The target is a Panacea domain-containing protein.

Target sequence: MRVAPVDSVLFAKSLIVCAEQRELCISNLKLQKLAYYCQGYTLAIMGQQLFDGKIEAWEHGPVAPSIYHEFKDFGSNSIPAESSEDLLTAIPKVFLDIVNFVLDKFGKAGPWDLVHRTHGEEPWLAHYDNEAKSVDGLEITHEELKSFFCQEVDRMQDASFARILDSLDSQVVELPQEVTNKEQFFSWLQGEK

Starting minibinder sequence: MIEFRTPDGARVRLNAAPGGIQTLDDLRAALAAGEEVEVRVLERDPPSPVFDALPPVFVLRRR

Predicted complex (target, then binder):
């Protein structure tokens, strides 16, 4: 029972609706940074992507190209929200909880403040060549994202993470009575007798 | 997320990577396919000799 990743454009539209409900204006540049944080925290918290598609390192920070191209015609203008009723019902609740966490933490920041923040973070820095003063690789991998955002989750110790995890449909497994130590637990997890 | 419980009521909540591992069967299938599975301990309560000995993050692999 896995949560399927959301289509990247559907996710972006839902993020914009959630932002409107908070009276926040979302430009394409700000959308890219918030989408990056949503994807990163989802990889850290759930071990999976929130939306399909890749994240790339661009001059002004991480970008999801599929989302960028969908909204590029707005330029620097605020992107209007669509009707919320149909969009949000299509999004798993746990993903909306992560979106709302990101909006609580970063939603009031200006888009260029977020760009500056991402320029100090390892997922983008791993692709920046200090001598050339340019980004070197386009794709920021899920492994790079997860590595950084797991450290951020540990550092923050935010109560919201427990609430987000409580909203997941999780399997409950009872251990056999015979499993009484770490080595037996590891062996049992792997399906050994 | 997978939650494990001892017969006496202790629990641990684990997250596993790569993504898509949400059940014990998923975890075992990934290991059988030769994948390394990184497991993160999210929560443990109350204290338990089995679960307290787990590192905060560990890797499972066959062989």
């Amino acid at each position: 029972m896995r949560v399927a990743p959301v289509d990247s454009v559907l996710f972006a539209k839902s993020l914009i609706v959630c932002a409107e409900q908070r009276e926040l204006c979302i430009s394409n540049l700000k959308l890219q940074k918030l989408a990056y944080y949503c994807q990163g925290y989802t990889l850290a918290i759930m071990g999976q992507q929130l939306f399909d598609g890749k994240i790339e390192a661009w001059e002004h920070g991480p970008v999801a190209p599929s989302i960028y191209h969908e909204f590029k015609d707005f330029g620097s203008n605020s992107i209007p929200a669509e009707s919320s009723e149909d969009l949000l019902t299509a999004i798993p609740k746990v993903f909306l909880d992560i979106v709302n966490f990101v909006l609580d933490k970063f939603g009031k920041a200006g888009p260029w403040d977020l760009v500056h923040r991402t320029h100090g973070e390892e997922p983008w820095l791993a692709h920046y060549d200090n001598e050339a003063k340019s980004v070197d690789g386009l794709e920021i991998t899920h492994e790079e994202l997860k590595s950084f955002f797991c450290q951020e989750v540990d550092r923050m110790q935010d109560a919201s993470f427990a609430r987000i995890l409580d909203s997941l449909d999780s399997q409950v497994v009872e251990l056999p009575q015979e499993v009484t130590n770490k080595e037996q637990f590891f062996s049992w997890l792997q399906g050994e007798k | 997320m997978i939650e494990f419980r001892t017969p006496d009521g202790a629990r641990v909540r684990l997250n596993a990577a790569p993504g898509g591992i949400q059940t014990l069967d998923d975890l075992r299938a990934a290991l059988a396919a030769g994948e390394e599975v990184e497991v993160r301990v999210l929560e443990r309560d109350p204290p338990s000799p089995v679960f307290d000995a787990l590192p905060p993050v560990f890797v499972l692999r066959r062989r």

All structures and outcomes here are computed predictions, untested by experiment.

## Mutant 1

The starting binder is the first template, and it receives G to R at position 20 and R to F at position 28. G20 grazes target R2, G47 and Q48. R28, in the first helix, hydrogen-bonds to the backbone of target W188 and L189 and rests against G191.

Versus the template, this mutant is predicted to be the weaker binder. It cannot be placed reliably on the target. Phenylalanine cannot supply arginine's hydrogen bonds, but either mutation could be responsible.

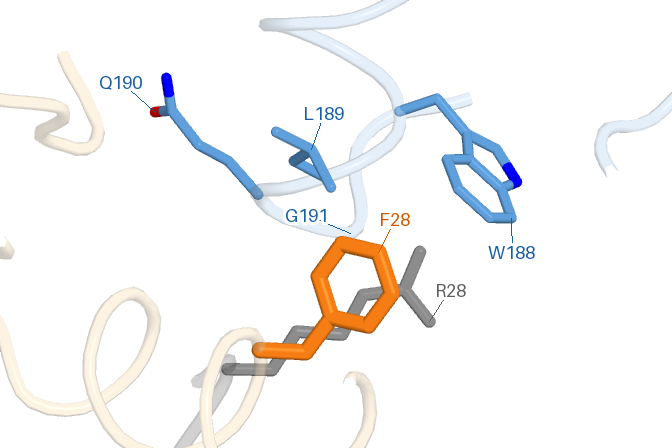
R to F at position 28, overlaid on the template's pose near target W188, L189, Q190 and G191, with the old side chain gray, the new one orange and target residues blue. These views use one predicted model apiece and draw its polar contacts as dashes; only those that persist from model to model count as bonds in the text.

## Mutant 2

Next is A to E at position 53, a loop site touching target K182.

In the prediction, this looks like neither a better nor a worse binder than the template, which stays. E53 still touches K182, while binder V50 and L54 pick up target V179 and K182, respectively. No salt bridge appears despite the opposite charges, which may be why little changes.

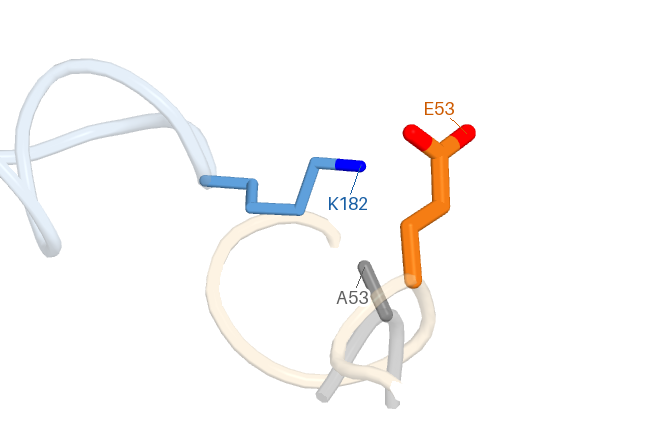
A to E at position 53, beside target K182.

## Mutant 3

R to G at position 28 replaces the side chain that bonds to the backbone of target W188 and L189.

Applied to the template, this is predicted to yield a looser binder. Its placement is uncertain, but the mutation isolates R28. Both replacements tried here lack its hydrogen-bond donors, suggesting that these matter, and glycine may also destabilize the helix.

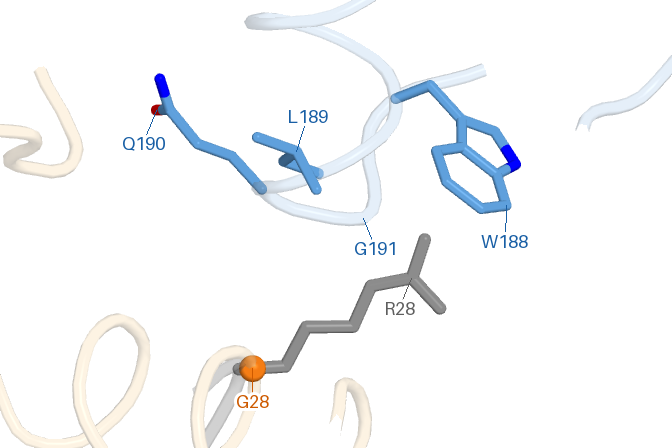
R to G at position 28, overlaid on the template's pose near target W188, L189, Q190 and G191.

## Mutant 4

This mutant pairs L to K at position 14 with L to F at position 54. L14, in the second strand, touches target F185, and loop residue L54 touches F185 and F186.

The pair is computed to be binding-neutral and is set aside. K14 has no steady partner, while F54 keeps both aromatic neighbours and adds target K182. A lost hydrophobic contact may offset an enlarged one, or both changes may be minor.

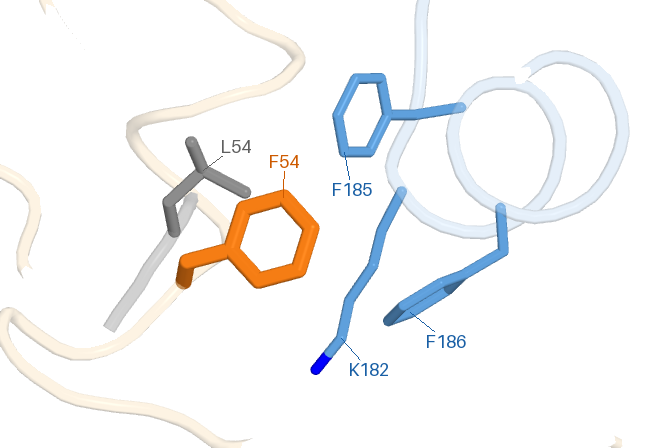
L to F at position 54 near target K182, F185 and F186, with the template overlaid on the new pose.

## Mutant 5

Here the mutations are T to W at position 23 and L to K at position 31. Loop residue T23 lies against target Q171, and helix residue L31 against target Q190.

Versus the template, this mutant is expected to bind more weakly. No dependable pose emerges to explain why. Tryptophan could crowd the loop, or lysine could put charge where a nonpolar group fits better.

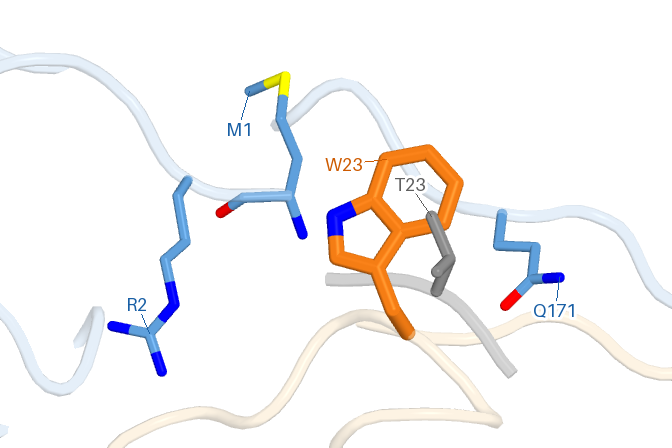
T to W at position 23, with target M1, R2 and Q171.

## Mutant 6

E to K at position 3 comes with I to V at position 21. E3, in the first strand, pairs its backbone with target Q171 and V173 and touches V172. Loop residue I21 has no lasting target contact.

As modelled, the mutant looks like a worse binder than the template, and its pose is unresolved. Lysine can make the same backbone bonds, so the charge reversal is a plausible cause, although valine might instead disturb the binder's own packing.

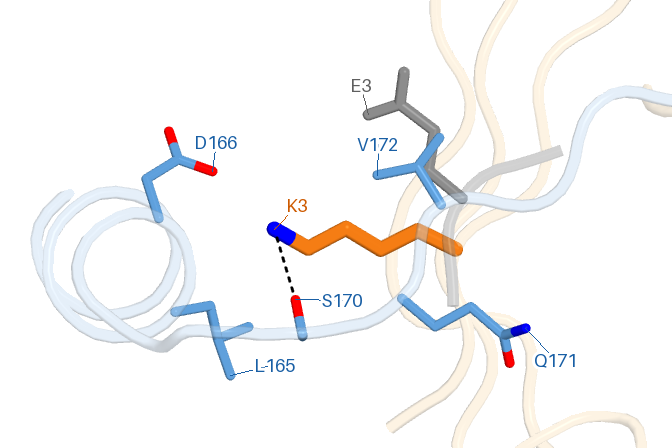
E to K at position 3, with target L165, D166, S170, Q171 and V172.

## Mutant 7

Q to D at position 22 alters a loop residue that leans on target R2 and hydrogen-bonds to its backbone and to target Q48.

This is predicted to yield a binder equivalent to the template, so Q22 stays. D22 touches R2 but loses the hydrogen bonds. Attraction to the arginine may compensate, though no salt bridge forms.

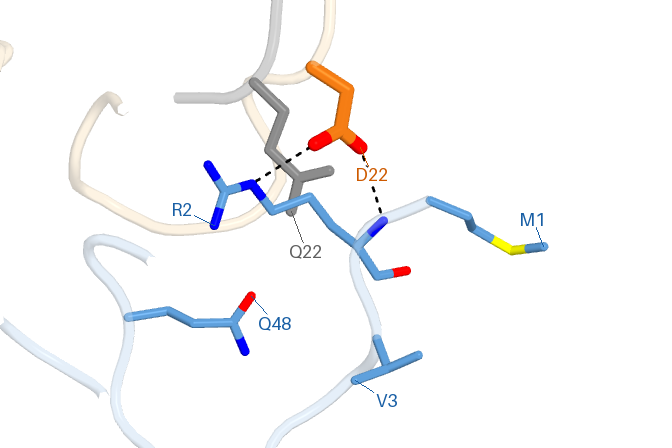
Q to D at position 22, with target M1, R2, V3 and Q48.

## Mutant 8

A to D at position 53 replaces the alanine beside target K182 with a short acid.

The mutation is binding-neutral in the prediction and is not kept. D53 touches K182 and adds a backbone hydrogen bond to it. As with glutamate, there is no salt bridge, and an exposed polar contact may offer little over contact with water.

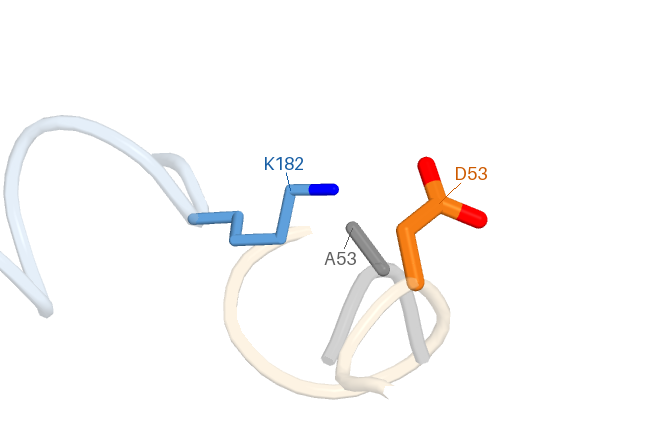
A to D at position 53 beside target K182, with the template overlaid on the new pose.

## Mutant 9

This mutant combines R to V at position 5 and V to M at position 50. Strand residue R5 touches target V172 and pairs its backbone with V173 and L175. Loop residue V50 meets target T180, N181 and F185.

Versus the template, this is predicted to be an equally good binder, and neither mutation is retained. V5 loses V172 but preserves the pairing, while M50 adds target V179 to the existing contacts. Position 5 probably contributes mainly through its backbone.

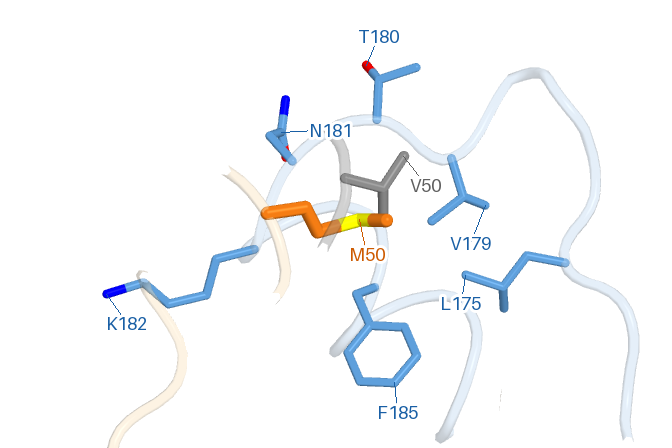
V to M at position 50, with target residues including V179, T180, N181 and F185.

## Mutant 10

The mutations are G to Q at position 19 and V to T at position 57. Loop residue G19 brushes target G47 and Q48, while V57, in the fourth strand, has no steady partner.

The mutant looks like a far better binder in the prediction and becomes the template. Q19 makes no lasting contact, and T57 only grazes target D154. Elsewhere, binder M1 gains backbone pairing with target Q171, and binder R13 bonds to the backbone of target L165. The local contacts do not explain so large a gain. It may be indirect, and neither mutation can be credited alone.

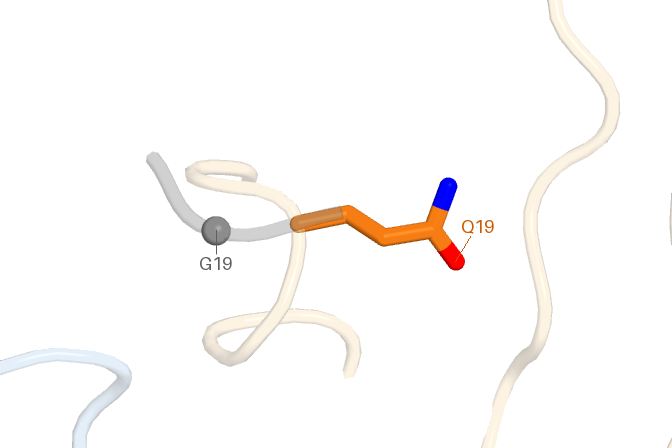
G to Q at position 19, with the previous template overlaid on the new pose and no target residue near enough to draw.

## Mutant 11

A to I at position 17 accompanies V to L at position 50. In the new template, loop residue A17 touches target M46, and V50 sits against target V179, T180, N181 and F185.

Together they are predicted to yield a far looser binder. I17 leaves M46 and merely brushes target K146, while L50 loses V179 and F185. The larger side chains may fit poorly, although the earlier tolerance of methionine at 50 argues against size alone there.

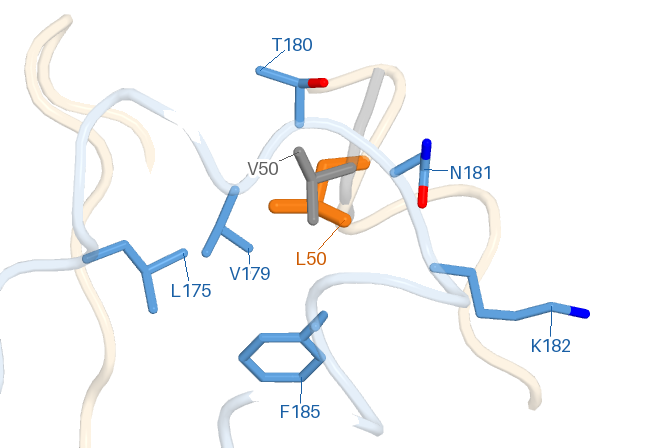
V to L at position 50, with target residues including V179, T180, N181 and F185.

## Mutant 12

R to L at position 13 changes a second-strand residue that hydrogen-bonds to target S170 and the backbone of L165 and L168.

This is a predicted loss for binding. L13 scarcely reaches S170. Leucine is shorter and has no side-chain donors, so the missing hydrogen bonds are the likely cause.

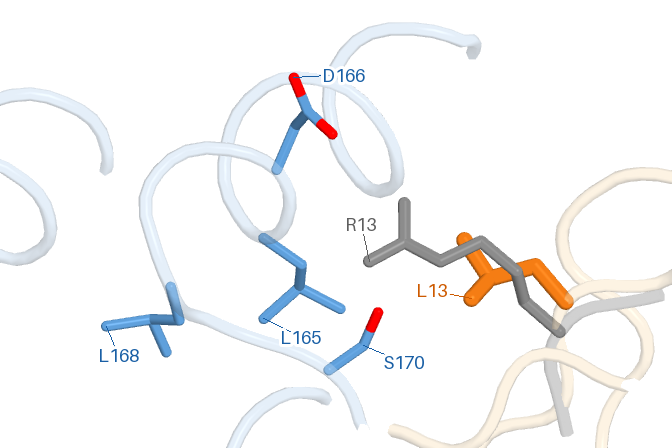
R to L at position 13, with target L165, D166, L168 and S170.

## Mutant 13

This mutant has F to D at position 58 and R to L at position 63. F58, in the fourth strand, rests on target F186, while terminal R63 skims target Q190 and E192.

Versus the template, it is expected to be the weaker binder. D58 leaves F186 and only grazes target Q157, and binder L14 loses target F185. L63 now reaches F186, but probably cannot make up for replacing an aromatic ring with a charge beside this hydrophobic patch.

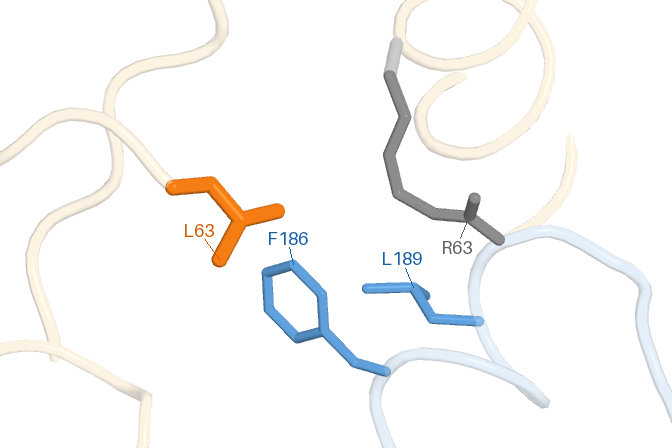
R to L at position 63 near target F186 and L189, with the template overlaid on the new pose.

## Mutant 14

A to E at position 53 returns, now on the template carrying Q19 and T57. The alanine again touches target K182.

As modelled, the mutant looks like a better binder and becomes the template. E53 only brushes K182, so direct charge pairing does not explain this. Binder M1 and E3 gain contact with target L165 and V172, respectively, while binder R13 loses its bonds to the target backbone. Since this mutation was neutral before, its effect seems to depend on the surrounding sequence.

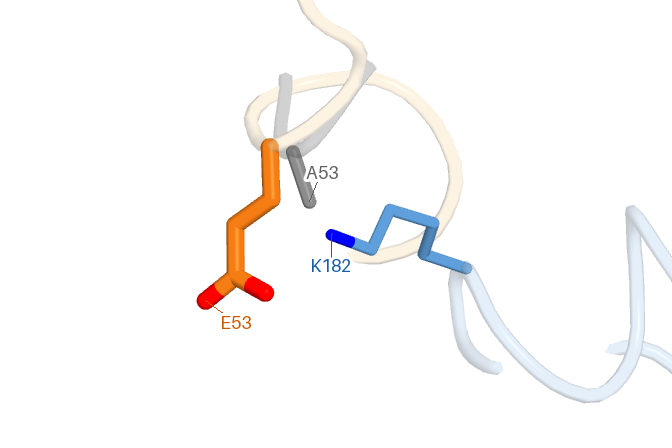
A to E at position 53, beside target K182.

## Mutant 15

Q to E at position 22 is paired with P to G at position 46, both in loops. Q22 now hydrogen-bonds to the backbone of target M46, and binder P46 has no steady target contact.

The pair is a predicted gain for binding and is kept. E22 forms a salt bridge with target R2, while G46 still has no partner. Binder I2 and L27 gain contact with target Q171 and L189, respectively. Glutamate's extra length may allow the bridge that aspartate missed on the earlier template, but added flexibility at 46 could also contribute.

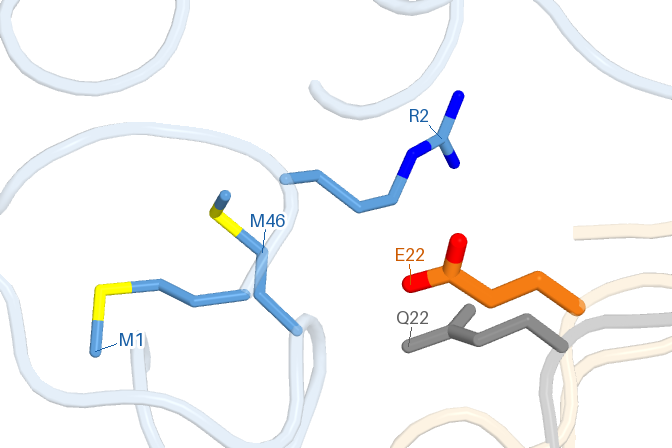
Q to E at position 22, with target M1, R2 and M46.

## What the predictions favor

Mutant 15 is the best design overall and is predicted to bind far better than the start. It carries the new residues Q19, E22, G46, E53 and T57.

Final sequence: MIEFRTPDGARVRLNAAPQGIETLDDLRAALAAGEEVEVRVLERDGPSPVFDELPPTFVLRRR

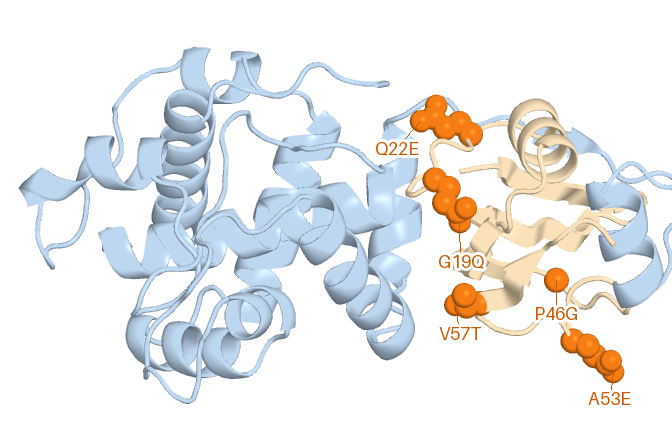
The final complex, with the target pale blue, the binder pale orange and side chains that differ from the start as orange spheres.

The predictions favor a binder strand whose positions 3 and 5 pair with the backbone of target Q171, V173 and L175. They also favor nonpolar side chains over target F185, F186, W188 and L189, supplied by binder F4, L14, L24, L27, V50, F51, L54, F58 and L60.

Around this core, they favor arginine at binder positions 28 and 13. The former bonds to the target backbone, and the latter ends in a salt bridge with target D166. Glutamate appears to suit 22 and, depending on context, 53. Binder T57 ultimately hydrogen-bonds to target D154, though its benefit is seen only alongside Q19, as that of E22 is only alongside G46.

The predictions argue against removing the hydrogen-bond donors at 13 or 28. With less certainty, because the mutations come in pairs, they disfavor lysine at 3, aspartate at 58, tryptophan at 23 with lysine at 31, and isoleucine at 17 with leucine at 50.